A loop glutamate, cradled by the binder's VL domain, is the most distinctive residue of this site on the hypervirulence associated protein TUDOR domain-containing protein from Sphingobium. The binder is an antibody Fv. All structures described here are models, and the changes in binding are computed estimates that no experiment has checked.

Target sequence: MPDRLHKGMRVRWNWGQGVGRGRIAACFDHQVEYRIEGMQVRRNGSRQNPACLVITDTGSEVLKLWSELSAS

Starting Fv: VH: QVQLVQSGGEVKKPGASVKVSCKASGYTYDLYELSWVRQAPGQGLEWMGWIIRMFGKTNYEQKFQGRVTMTTDTSTGTAYMELRSLTSDDTAVYYCARKVLGTPVPSILYGMDVWGQGTTVTVSS VL: DIQLTQSPDSLAVSLGERATINCKSSQSAVKPYSGKDALAWYQQKPGQPPKLLIYWASNRASGVPDRFSGSGSGTDFTLTISSLQAEDVAVYYCQQKYDATYTFGGGTKVDIK

Computed backbone of the complex, before any changes:
């Protein structure tokens, strides 16, 4: 797991023409599937690039790989 | 299963504040949005705001900005809603309700699926 | 601000007959990722908290009888009770999440004729 990675960490990511923002709720070093917006969303996490469940500032969910996130 | 148990009813004078508690019991999935919703006598449901339990992030309805504070005590599993500067228009039943966030497959939980029993707040002189 | 307009305000239906409740939103709540509408329906009986019936416009919550169905998209939504039972006497509310905020409709009281 990356050293900076922790529960509650503020992150941002590119989203179309804008920027998404939120906090990390959980991270996984393996493949995970979550139900997001009524759809199954799958990400292949690893120790070097974990799959992170992020809760957005508007109370929505996204599942992103660590490589897609920046510290905010 | 999960239950939300709220504090007892209160009678307040105009200008006072009220603080209502909401405690989760049973199995608890701790990544959820907790909303506060009130209902004046004979009226519909009015959403006041939410708090994300894990982070303490809040979002208040514009009408209540500056008058409401929502908090959580993670050590006890209790959430609080404080409404200040009460008037008779604040007489209502106050509910807490949870919406789970981010559920692993094959979970089917969605929406405000668990509600507290309600707390009656009466504001009268 | 989002407005949800329910119609009618009240409805009387004979036992075993169909009840239809409409909800119209001033703003679409379609989620671009899923294409689903962030629209829910709740039932509230006297002296009780609301109970979730429908989420994502058309998905029944666990334990909700098959006679309840939700439909519609965009800004126009419908709750249908295909065969009204005595225990269905209640007030029904639609609810929308848009951005970070929730809005409830004004409610529709359903009674037996």
């Amino acid at each position: 797991m990356p050293d900076r990675l922790h529960k509650g960490m503020r992150v941002r990511w590119n989203w179309g023409q804008g920027v998404g923002r939120g906090r990390i709720a959980a991270c996984f070093d393996h493949q995970v599937e979550y139900r997001i917006e009524g759809m199954q969303v799958r990400r292949n996490g690893s120790r070097q690039n974990p799959a992170c469940l992020v809760i957005t500032d508007t109370g929505s969910e996204v599942l992103k790989l660590w490589s897609e996130l920046s510290a905010s | 299963q999960v239950q939300l148990v709220q504090s007892g009813g209160e009678v307040k004078k105009p200008g006072a504040s009220v603080k209502v508690s909401c405690k989760a019991s049973g199995y608890t999935y701790d990544l959820y949005e907790l909303s506060w919703v009130r209902q004046a006598p004979g009226q519909g449901l009015e959403w006041m705001g939410w708090i994300i339990r894990m982070f303490g992030k809040t979002n208040y309805e514009q009408k209540f900005q500056g008058r409401v504070t929502m908090t959580t005590d993670t050590s006890t599993g209790t959430a609080y809603m404080e409404l200040r500067s009460l008037t008779s228009d604040d007489t209502a039943v106050y509910y807490c309700a949870r919406k789970v966030l981010g559920t692993p497959v094959p979970s089917i939980l969605y929406g405000m699926d668990v509600w507290g029993q309600g707390t009656t707040v009466t504001v009268s002189s | 601000d989002i407005q949800l307009t329910q119609s009618p305000d009240s409805l009387a239906v004979s036992l075993g007959e169909r009840a239809t409740i409409n909800c119209k939103s001033s703003q679409s709540a379609v989620k671009p990722y899923s294409g689903k509408d962030a629209l829910a329906w709740y039932q509230q009986k006297p002296g009780q908290p609301p109970k979730l019936l429908i989420y994502w416009a058309s998905n029944r919550a666990s334990g909700v009888p098959d006679r309840f169905s939700g439909s519609g998209s965009g800004t126009d939504f419908t709750l249908t009770i295909s065969s009204l039972q005595a225990e269905d006497v209640a007030v029904y509310y639609c609810q929308q999440k848009y951005d970070a905020t929730y809005t409830f409709g004004g409610g529709t009281k359903v009674d037996i004729k």

Numbering is sequential along each chain. Antibody residues are marked VH or VL, and unmarked residues belong to the target. Each step mutates the template, the best design so far.

Step 1 introduces VH T103G/P106G/G111D and VL A100S. In CDR-H3, VH Thr103 pairs its backbone with that of Arg35, while VH Pro106 and VH Gly111 have no lasting contact; VL Ala100 rests against Thr58. Predicted affinity decreases, and the variant cannot be placed reliably on the target. The new glycines may leave the loop too flexible.

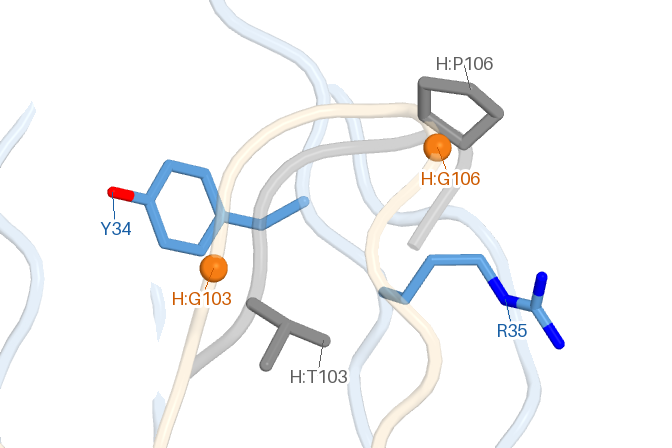
VH T103G/P106G near Tyr34 and Arg35, with old side chains gray, new ones orange and target residues blue. In every panel, a dashed line is a polar contact in that particular model; the discussion ignores those that don't recur across predictions.

Step 2 examines VH G102Y and VL Y33R. The VH Gly102 backbone hydrogen-bonds to Glu61, and VL Tyr33 lies against Glu37. Modeled binding is greatly diminished. No dependable pose emerges, so the cause is uncertain, but a ring may not fit where the loop has glycine.

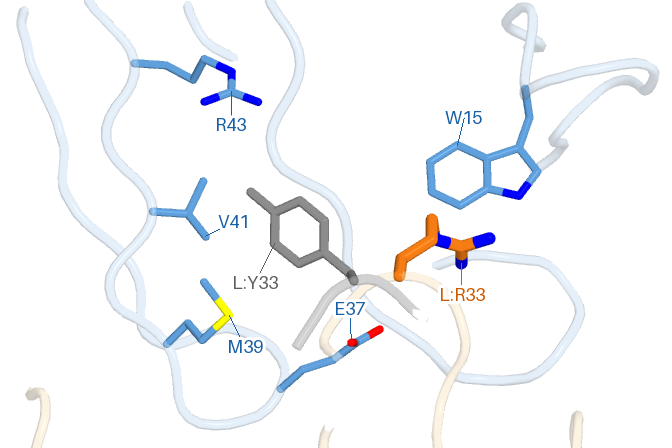
VL Y33R, laid onto the template's pose, near Trp15, Glu37, Met39 and Arg43.

In step 3, VH G102M and VL A100N alter the residues that meet Glu61 and Thr58, respectively. Bearing these mutations, the Fv is predicted to bind far less strongly. Its placement is again unresolved. A similar result with a flexible side chain at VH 102 suggests that glycine's size or backbone freedom matters.

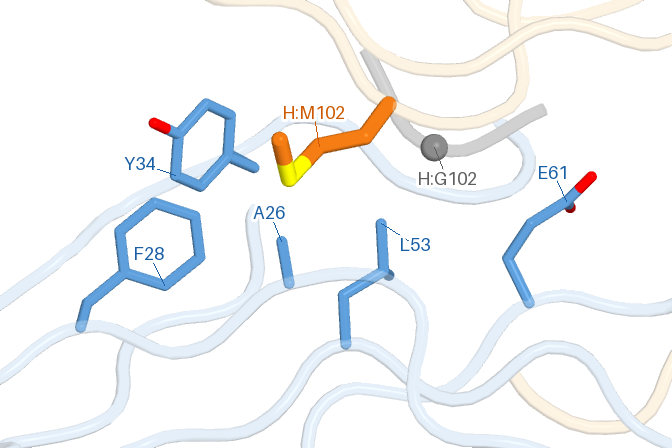
VH G102M near Phe28, Tyr34, Leu53 and Glu61.

Step 4 makes VH F55L/T103A. VH Phe55, in CDR-H2, covers Gly8, Arg23, Ile24, Ala25 and Ile55, and VH Thr103 pairs with Arg35. The complex is expected to form less readily. Alanine keeps the backbone bond, but leucine reaches only Ile55. Although VH Leu31 gains Leu53, losing the broad aromatic surface probably costs more.

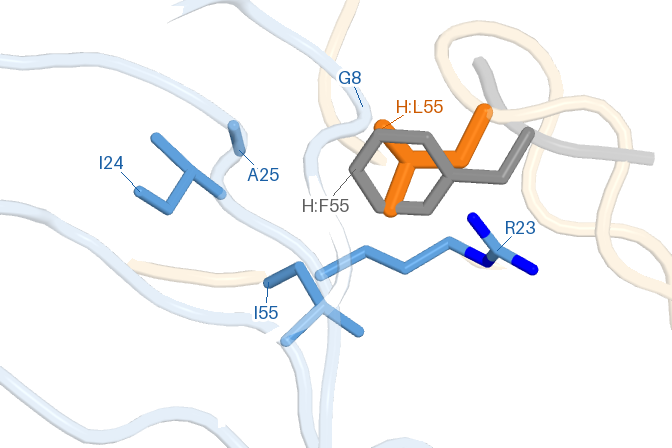
VH F55L near Gly8, Arg23, Ile24, Ala25 and Ile55.

Step 5 combines VH W50Q and VL S34W. VH Trp50 lies over Thr58 and Gly59, while VL Ser34 hydrogen-bonds to Glu37 and touches Met39. Computed affinity appears lower than the template's. Glutamine only grazes Thr58. The new tryptophan meets Ile36, Met39 and Val41, but the serine's bonds are gone and VL Lys31 leaves Glu37. The added nonpolar contact apparently does not repay these losses.

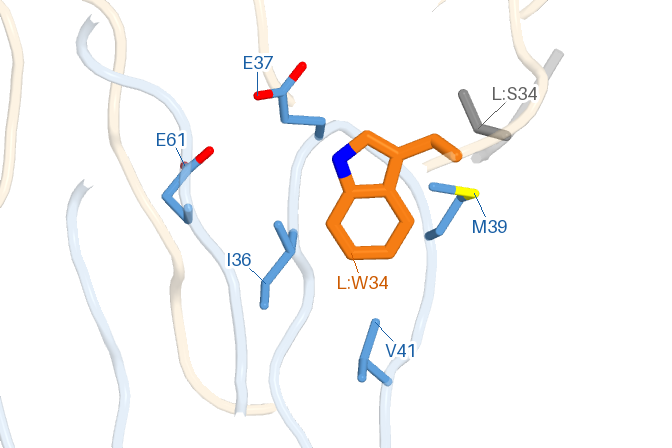
VL S34W near Ile36, Glu37, Met39 and Val41.

Step 6 applies VH G102H/P104L and VL S34N/A100P, whose original residues contact Glu61, Tyr34, Glu37 with Met39, and Thr58, in that order. Predicted affinity falls sharply, with no trustworthy pose. Replacing both glycine and proline could reshape CDR-H3, although the VL mutations may contribute.

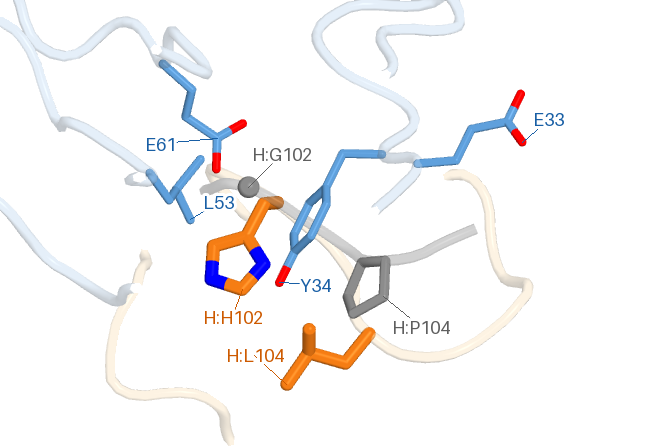
VH G102H/P104L near Glu33, Tyr34, Leu53 and Glu61.

Step 7 examines VH T103Q and VL D99S. VH Thr103 holds the Arg35 backbone, and VL Asp99 skims Thr58. Modeled binding is enhanced, and this variant becomes the template. Both new residues keep the old contacts, while VH Ser107 loses its bond to Arg35 and VL Ser34 its bond to the Glu37 backbone. The contacts do not explain the gain.

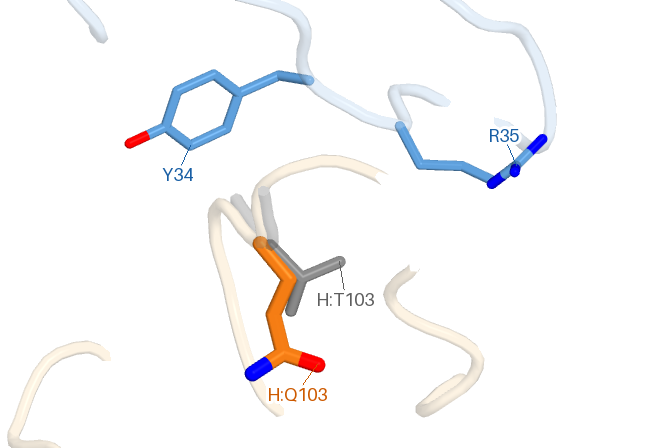
VH T103Q beside Tyr34 and Arg35.

Step 8 brings VH V105T/S107T and VL S34A/K97R. VH Val105 pairs with the Glu33 backbone and nestles against Tyr34, Arg35 and Gln40; VH Ser107 brushes Arg35. VL Ser34 bonds to Glu37, and VL Lys97 to the Thr58 and Gly59 backbones. So mutated, the Fv is predicted to bind much less strongly. Neither threonine holds a contact, alanine merely touches Glu37, and arginine bonds only to Thr58. Release of the CDR-H3 tip plausibly helps outweigh a new salt bridge from VL Lys31 to Glu37.

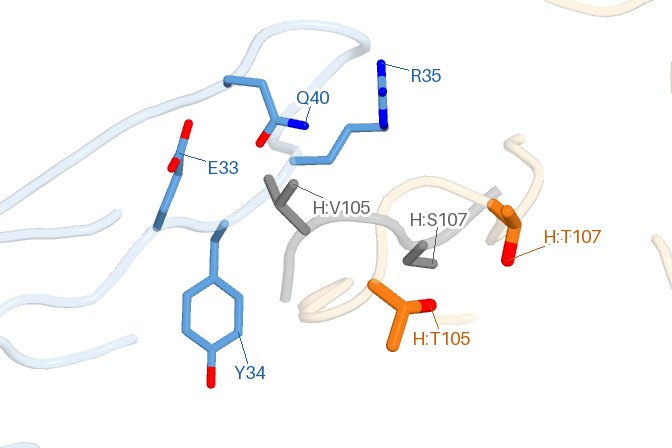
VH V105T/S107T near Glu33, Tyr34, Arg35 and Gln40.

Step 9 makes VH L31F/G102M and VL K31N/A100Q. VH Leu31 sits on Ala25 and Ile55, VH Gly102 bonds to Glu61, VL Lys31 meets Glu37, and VL Ala100 meets Thr58. The complex is expected to form far less readily. Its geometry is undetermined, but the result fits the earlier replacements of VH Gly102.

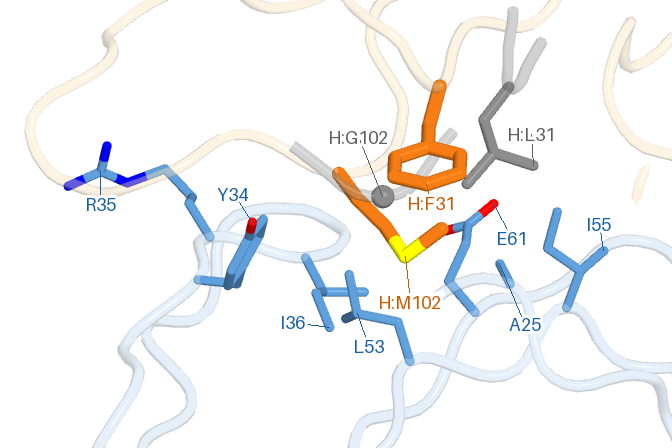
VH L31F/G102M near Ala25, Tyr34, Leu53, Ile55 and Glu61.

Step 10 pairs VH L101S with VL Y33F. VH Leu101 lies against Ile55 and Glu61, whereas VL Tyr33 now only skims Glu37 and Met39. Computed affinity appears far lower than the template's, and no reliable pose is found. Losing leucine's nonpolar bulk seems the likelier cause, though neither mutation is tested alone.

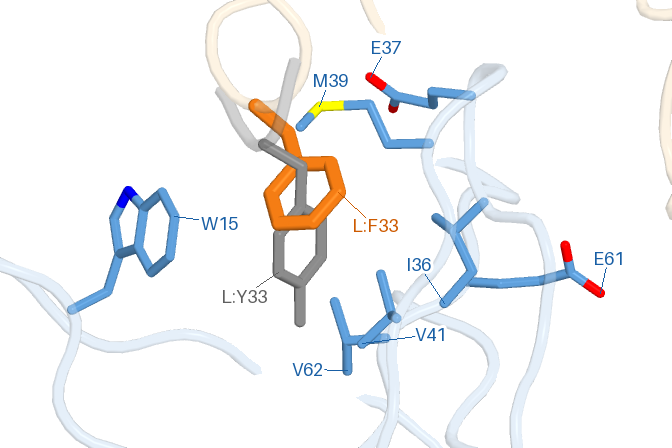
VL Y33F near Trp15, Ile36, Glu37 and Met39.

Step 11 introduces VH K57Q and VL Y33H. VH Lys57 leans on Asp57, and VL Tyr33 lightly touches Glu37 and Met39. Predicted affinity increases, and both mutations enter the template. Glutamine grazes Arg23 and Asp57, histidine grazes Glu37, and VL Ser34 shifts its bond from the Glu37 side chain to its backbone. Such small changes leave the gain unexplained, though removing a positive charge near Arg23 might help.

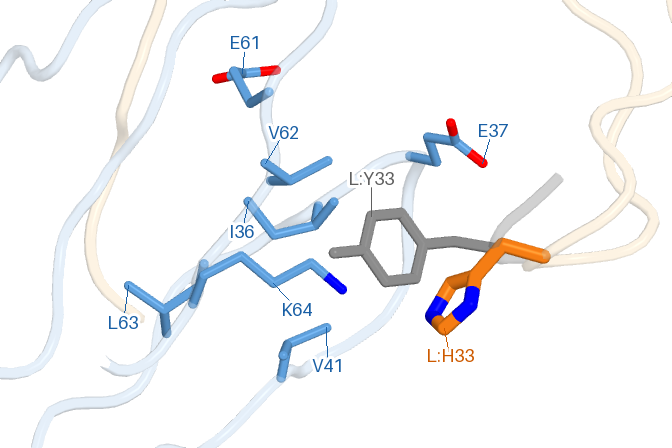
VL Y33H near Ile36, Glu37, Val41 and Val62.

Step 12 examines VH G102Y/S107N/I108Q and VL K36E. VH Gly102 bonds to Glu61, VH Ser107 brushes Arg35, VH Ile108 has no stable partner, and VL Lys36 touches Gly38. Modeled binding is greatly diminished. Tyrosine reaches Phe28, Tyr34 and Leu53, and glutamine bonds to Tyr34, while asparagine and glutamate hold nothing. The backbone bonds to Glu61 and Arg35 disappear, suggesting that the new contacts come at the price of displacing CDR-H3.

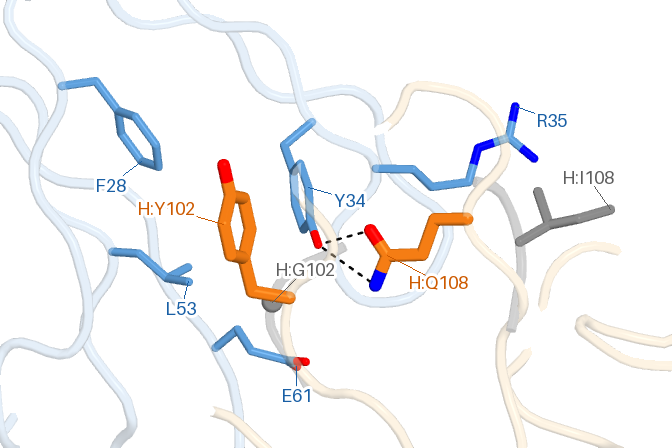
VH G102Y/I108Q near Phe28, Tyr34, Arg35, Leu53 and Glu61.

In step 13, VH G102Y accompanies VL W56H, changing the glycine bonded to Glu61 and a CDR-L2 tryptophan resting on Glu37. With this pair, the Fv is predicted to bind far less strongly. Histidine still meets Glu37, the new tyrosine engages Tyr34 and Leu53, and VH Tyr110 gains bonds to Arg35 and Glu37. Yet the original backbone bonds to Glu61, Arg35 and Glu33 all break, and side-chain contacts seem a poor substitute.

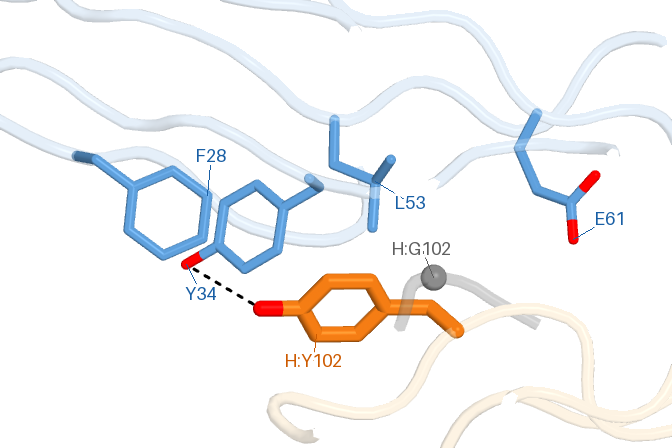
VH G102Y near Phe28, Tyr34, Leu53 and Glu61.

Step 14 makes VH M54Y/Q103Y. VH Met54 lies on Lys7 and Ala25, and VH Gln103 pairs with Arg35. The complex is expected to form much less readily. VH Tyr54 hardly reaches methionine's partners; VH Tyr103 keeps the backbone bond, but VH Val105 loses Tyr34. A rigid ring may fit poorly at either position.

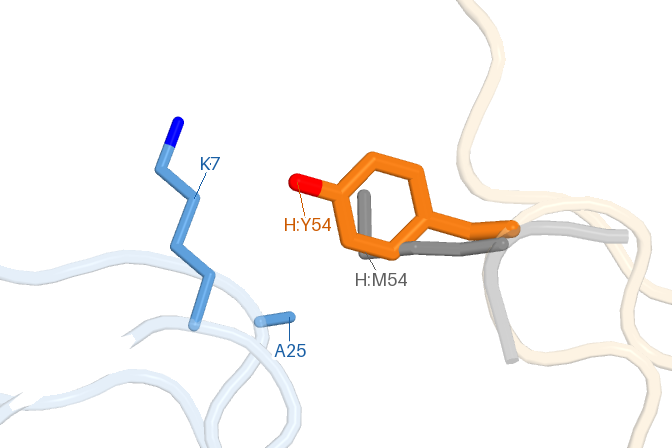
VH M54Y beside Lys7 and Ala25.

Step 15 applies VL P32E/S99G. VL Pro32 has no persistent contact, and VL Ser99 skims Thr58. Computed affinity appears about the same, and the template is retained. Glutamate finds no partner and glycine still skims Thr58, consistent with a largely unaltered interface.

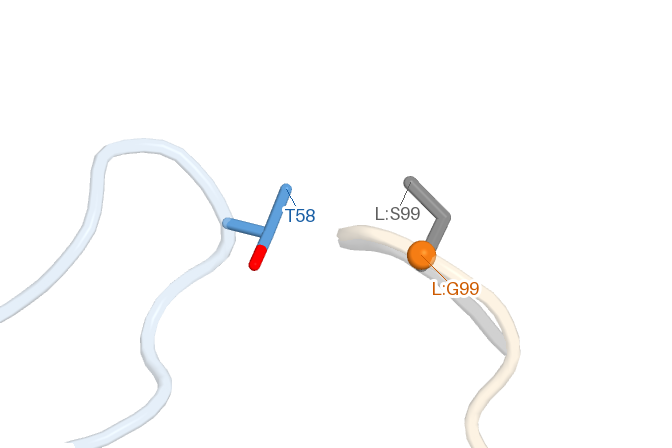
VL S99G beside Thr58.

Step 16 introduces VH L31A/L101Y. Both leucines press on Ile55, with VH Leu31 also touching Ala25 and VH Leu101 touching Glu61. Predicted affinity decreases steeply. Alanine scarcely reaches its partners, whereas tyrosine keeps the old contacts and bonds to the Gly59 backbone. Thinner cover over Ala25 and Ile55 is a likely cause, though tyrosine's bulk may also count.

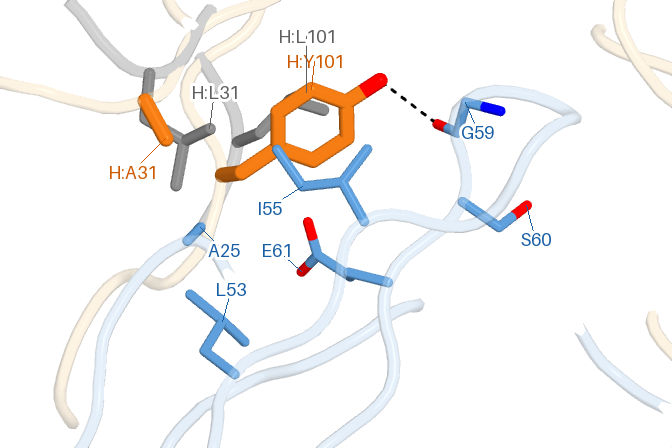
VH L31A/L101Y near Ala25, Ile55, Gly59 and Glu61.

Step 17 examines VL H33D/W56N. VL His33 grazes Glu37, and VL Trp56 rests against it. Modeled binding is greatly diminished. Aspartate only brushes Trp15 and Met39, and asparagine Glu37 and Gly38. VL Lys36 leaves Gly38, and bonds to the Arg35 and Gly59 backbones are lost. Removing a large ring while adding negative charge near Glu37 probably loosens the hold on this loop.

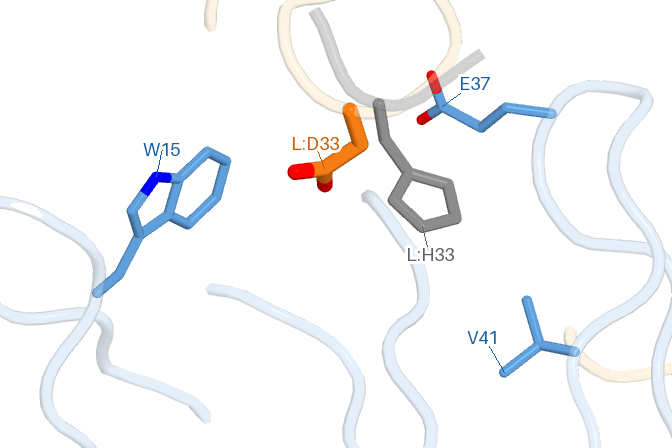
VL H33D near Trp15, Glu37 and Val41.

Step 18 combines VH E33L/R53H and VL P32E/H33Y. VH Glu33 skims Gly59 and VL His33 skims Glu37, while VH Arg53 and VL Pro32 lack stable contacts. Bearing these mutations, the Fv is predicted to bind more strongly, and it becomes the template. VH Leu33 settles on Gly59, VH His53 stays unengaged, and VH Gln57 gains a bond to Asp57, although VL Lys97 loses its bond to Gly59. VL Glu32 hydrogen-bonds to Trp15, touches Val62 and forms a salt bridge with Lys64. VL Tyr33 lies among Ile36, Glu37, Val41 and Val62 and bonds to the Leu63 backbone. Both new VL residues also bond to Glu37 through their backbones. Neither engaged so fully without the other, so together they may reseat CDR-L1, but the VH mutations could share the credit.

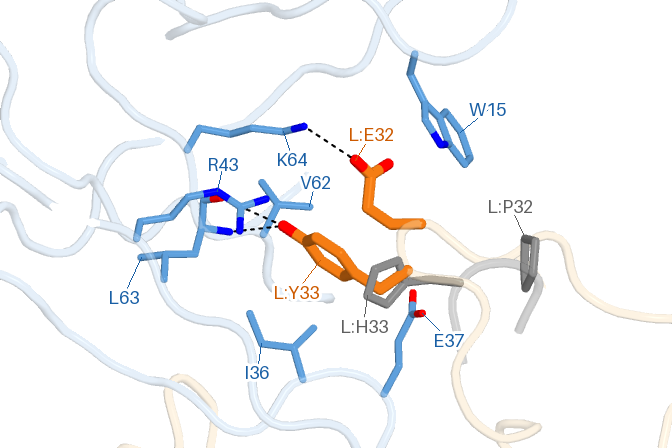
VL P32E/H33Y near Trp15, Ile36, Glu37, Val62, Leu63 and Lys64.

This variant is the best overall, with predicted binding far stronger than at the start. It accumulates steps 7, 11 and 18, giving VH E33L/R53H/K57Q/T103Q and VL P32E/D99S, with VL Tyr33 restored.

Final Fv: VH: QVQLVQSGGEVKKPGASVKVSCKASGYTYDLYLLSWVRQAPGQGLEWMGWIIHMFGQTNYEQKFQGRVTMTTDTSTGTAYMELRSLTSDDTAVYYCARKVLGQPVPSILYGMDVWGQGTTVTVSS VL: DIQLTQSPDSLAVSLGERATINCKSSQSAVKEYSGKDALAWYQQKPGQPPKLLIYWASNRASGVPDRFSGSGSGTDFTLTISSLQAEDVAVYYCQQKYSATYTFGGGTKVDIK

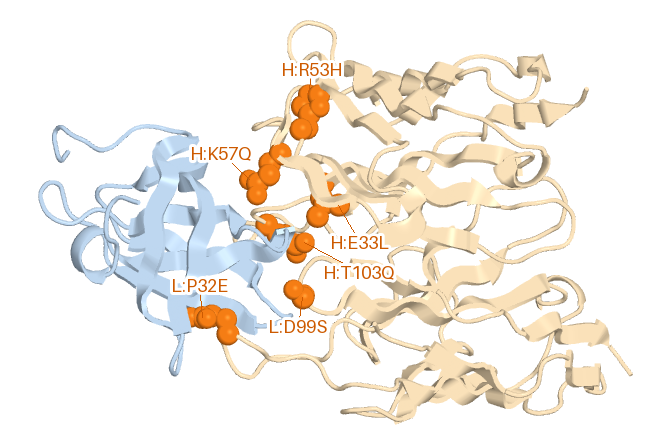
The final complex, with the target pale blue, the binder pale orange and side chains that differ from the start as orange spheres.

The predictions favor a CDR-H3 that grips this target through its backbone, with VH 102 bonded to Glu61, VH 103 to Arg35 and VH 105 to Glu33. They favor glycine at VH 102, where every larger residue tried accompanies a large loss, though always alongside other mutations. The best design follows it with glutamine, proline and valine. Around Ala25 and Ile55, the models prefer substantial nonpolar side chains, namely VH Leu31, VH Met54, VH Phe55 and VH Leu101, with VH Trp50 over Thr58 and Gly59.

Around Glu37, they favor VL Trp56, backbone hydrogen bonds from CDR-L1, and the pairing of an acidic VL Glu32 facing Trp15 and Lys64 with an aromatic VL Tyr33 among Ile36, Val41 and Val62. They disfavor shrinking the nonpolar anchors, putting a charged residue at VL 33, and gaining side-chain contacts at the expense of the CDR-H3 backbone bonds.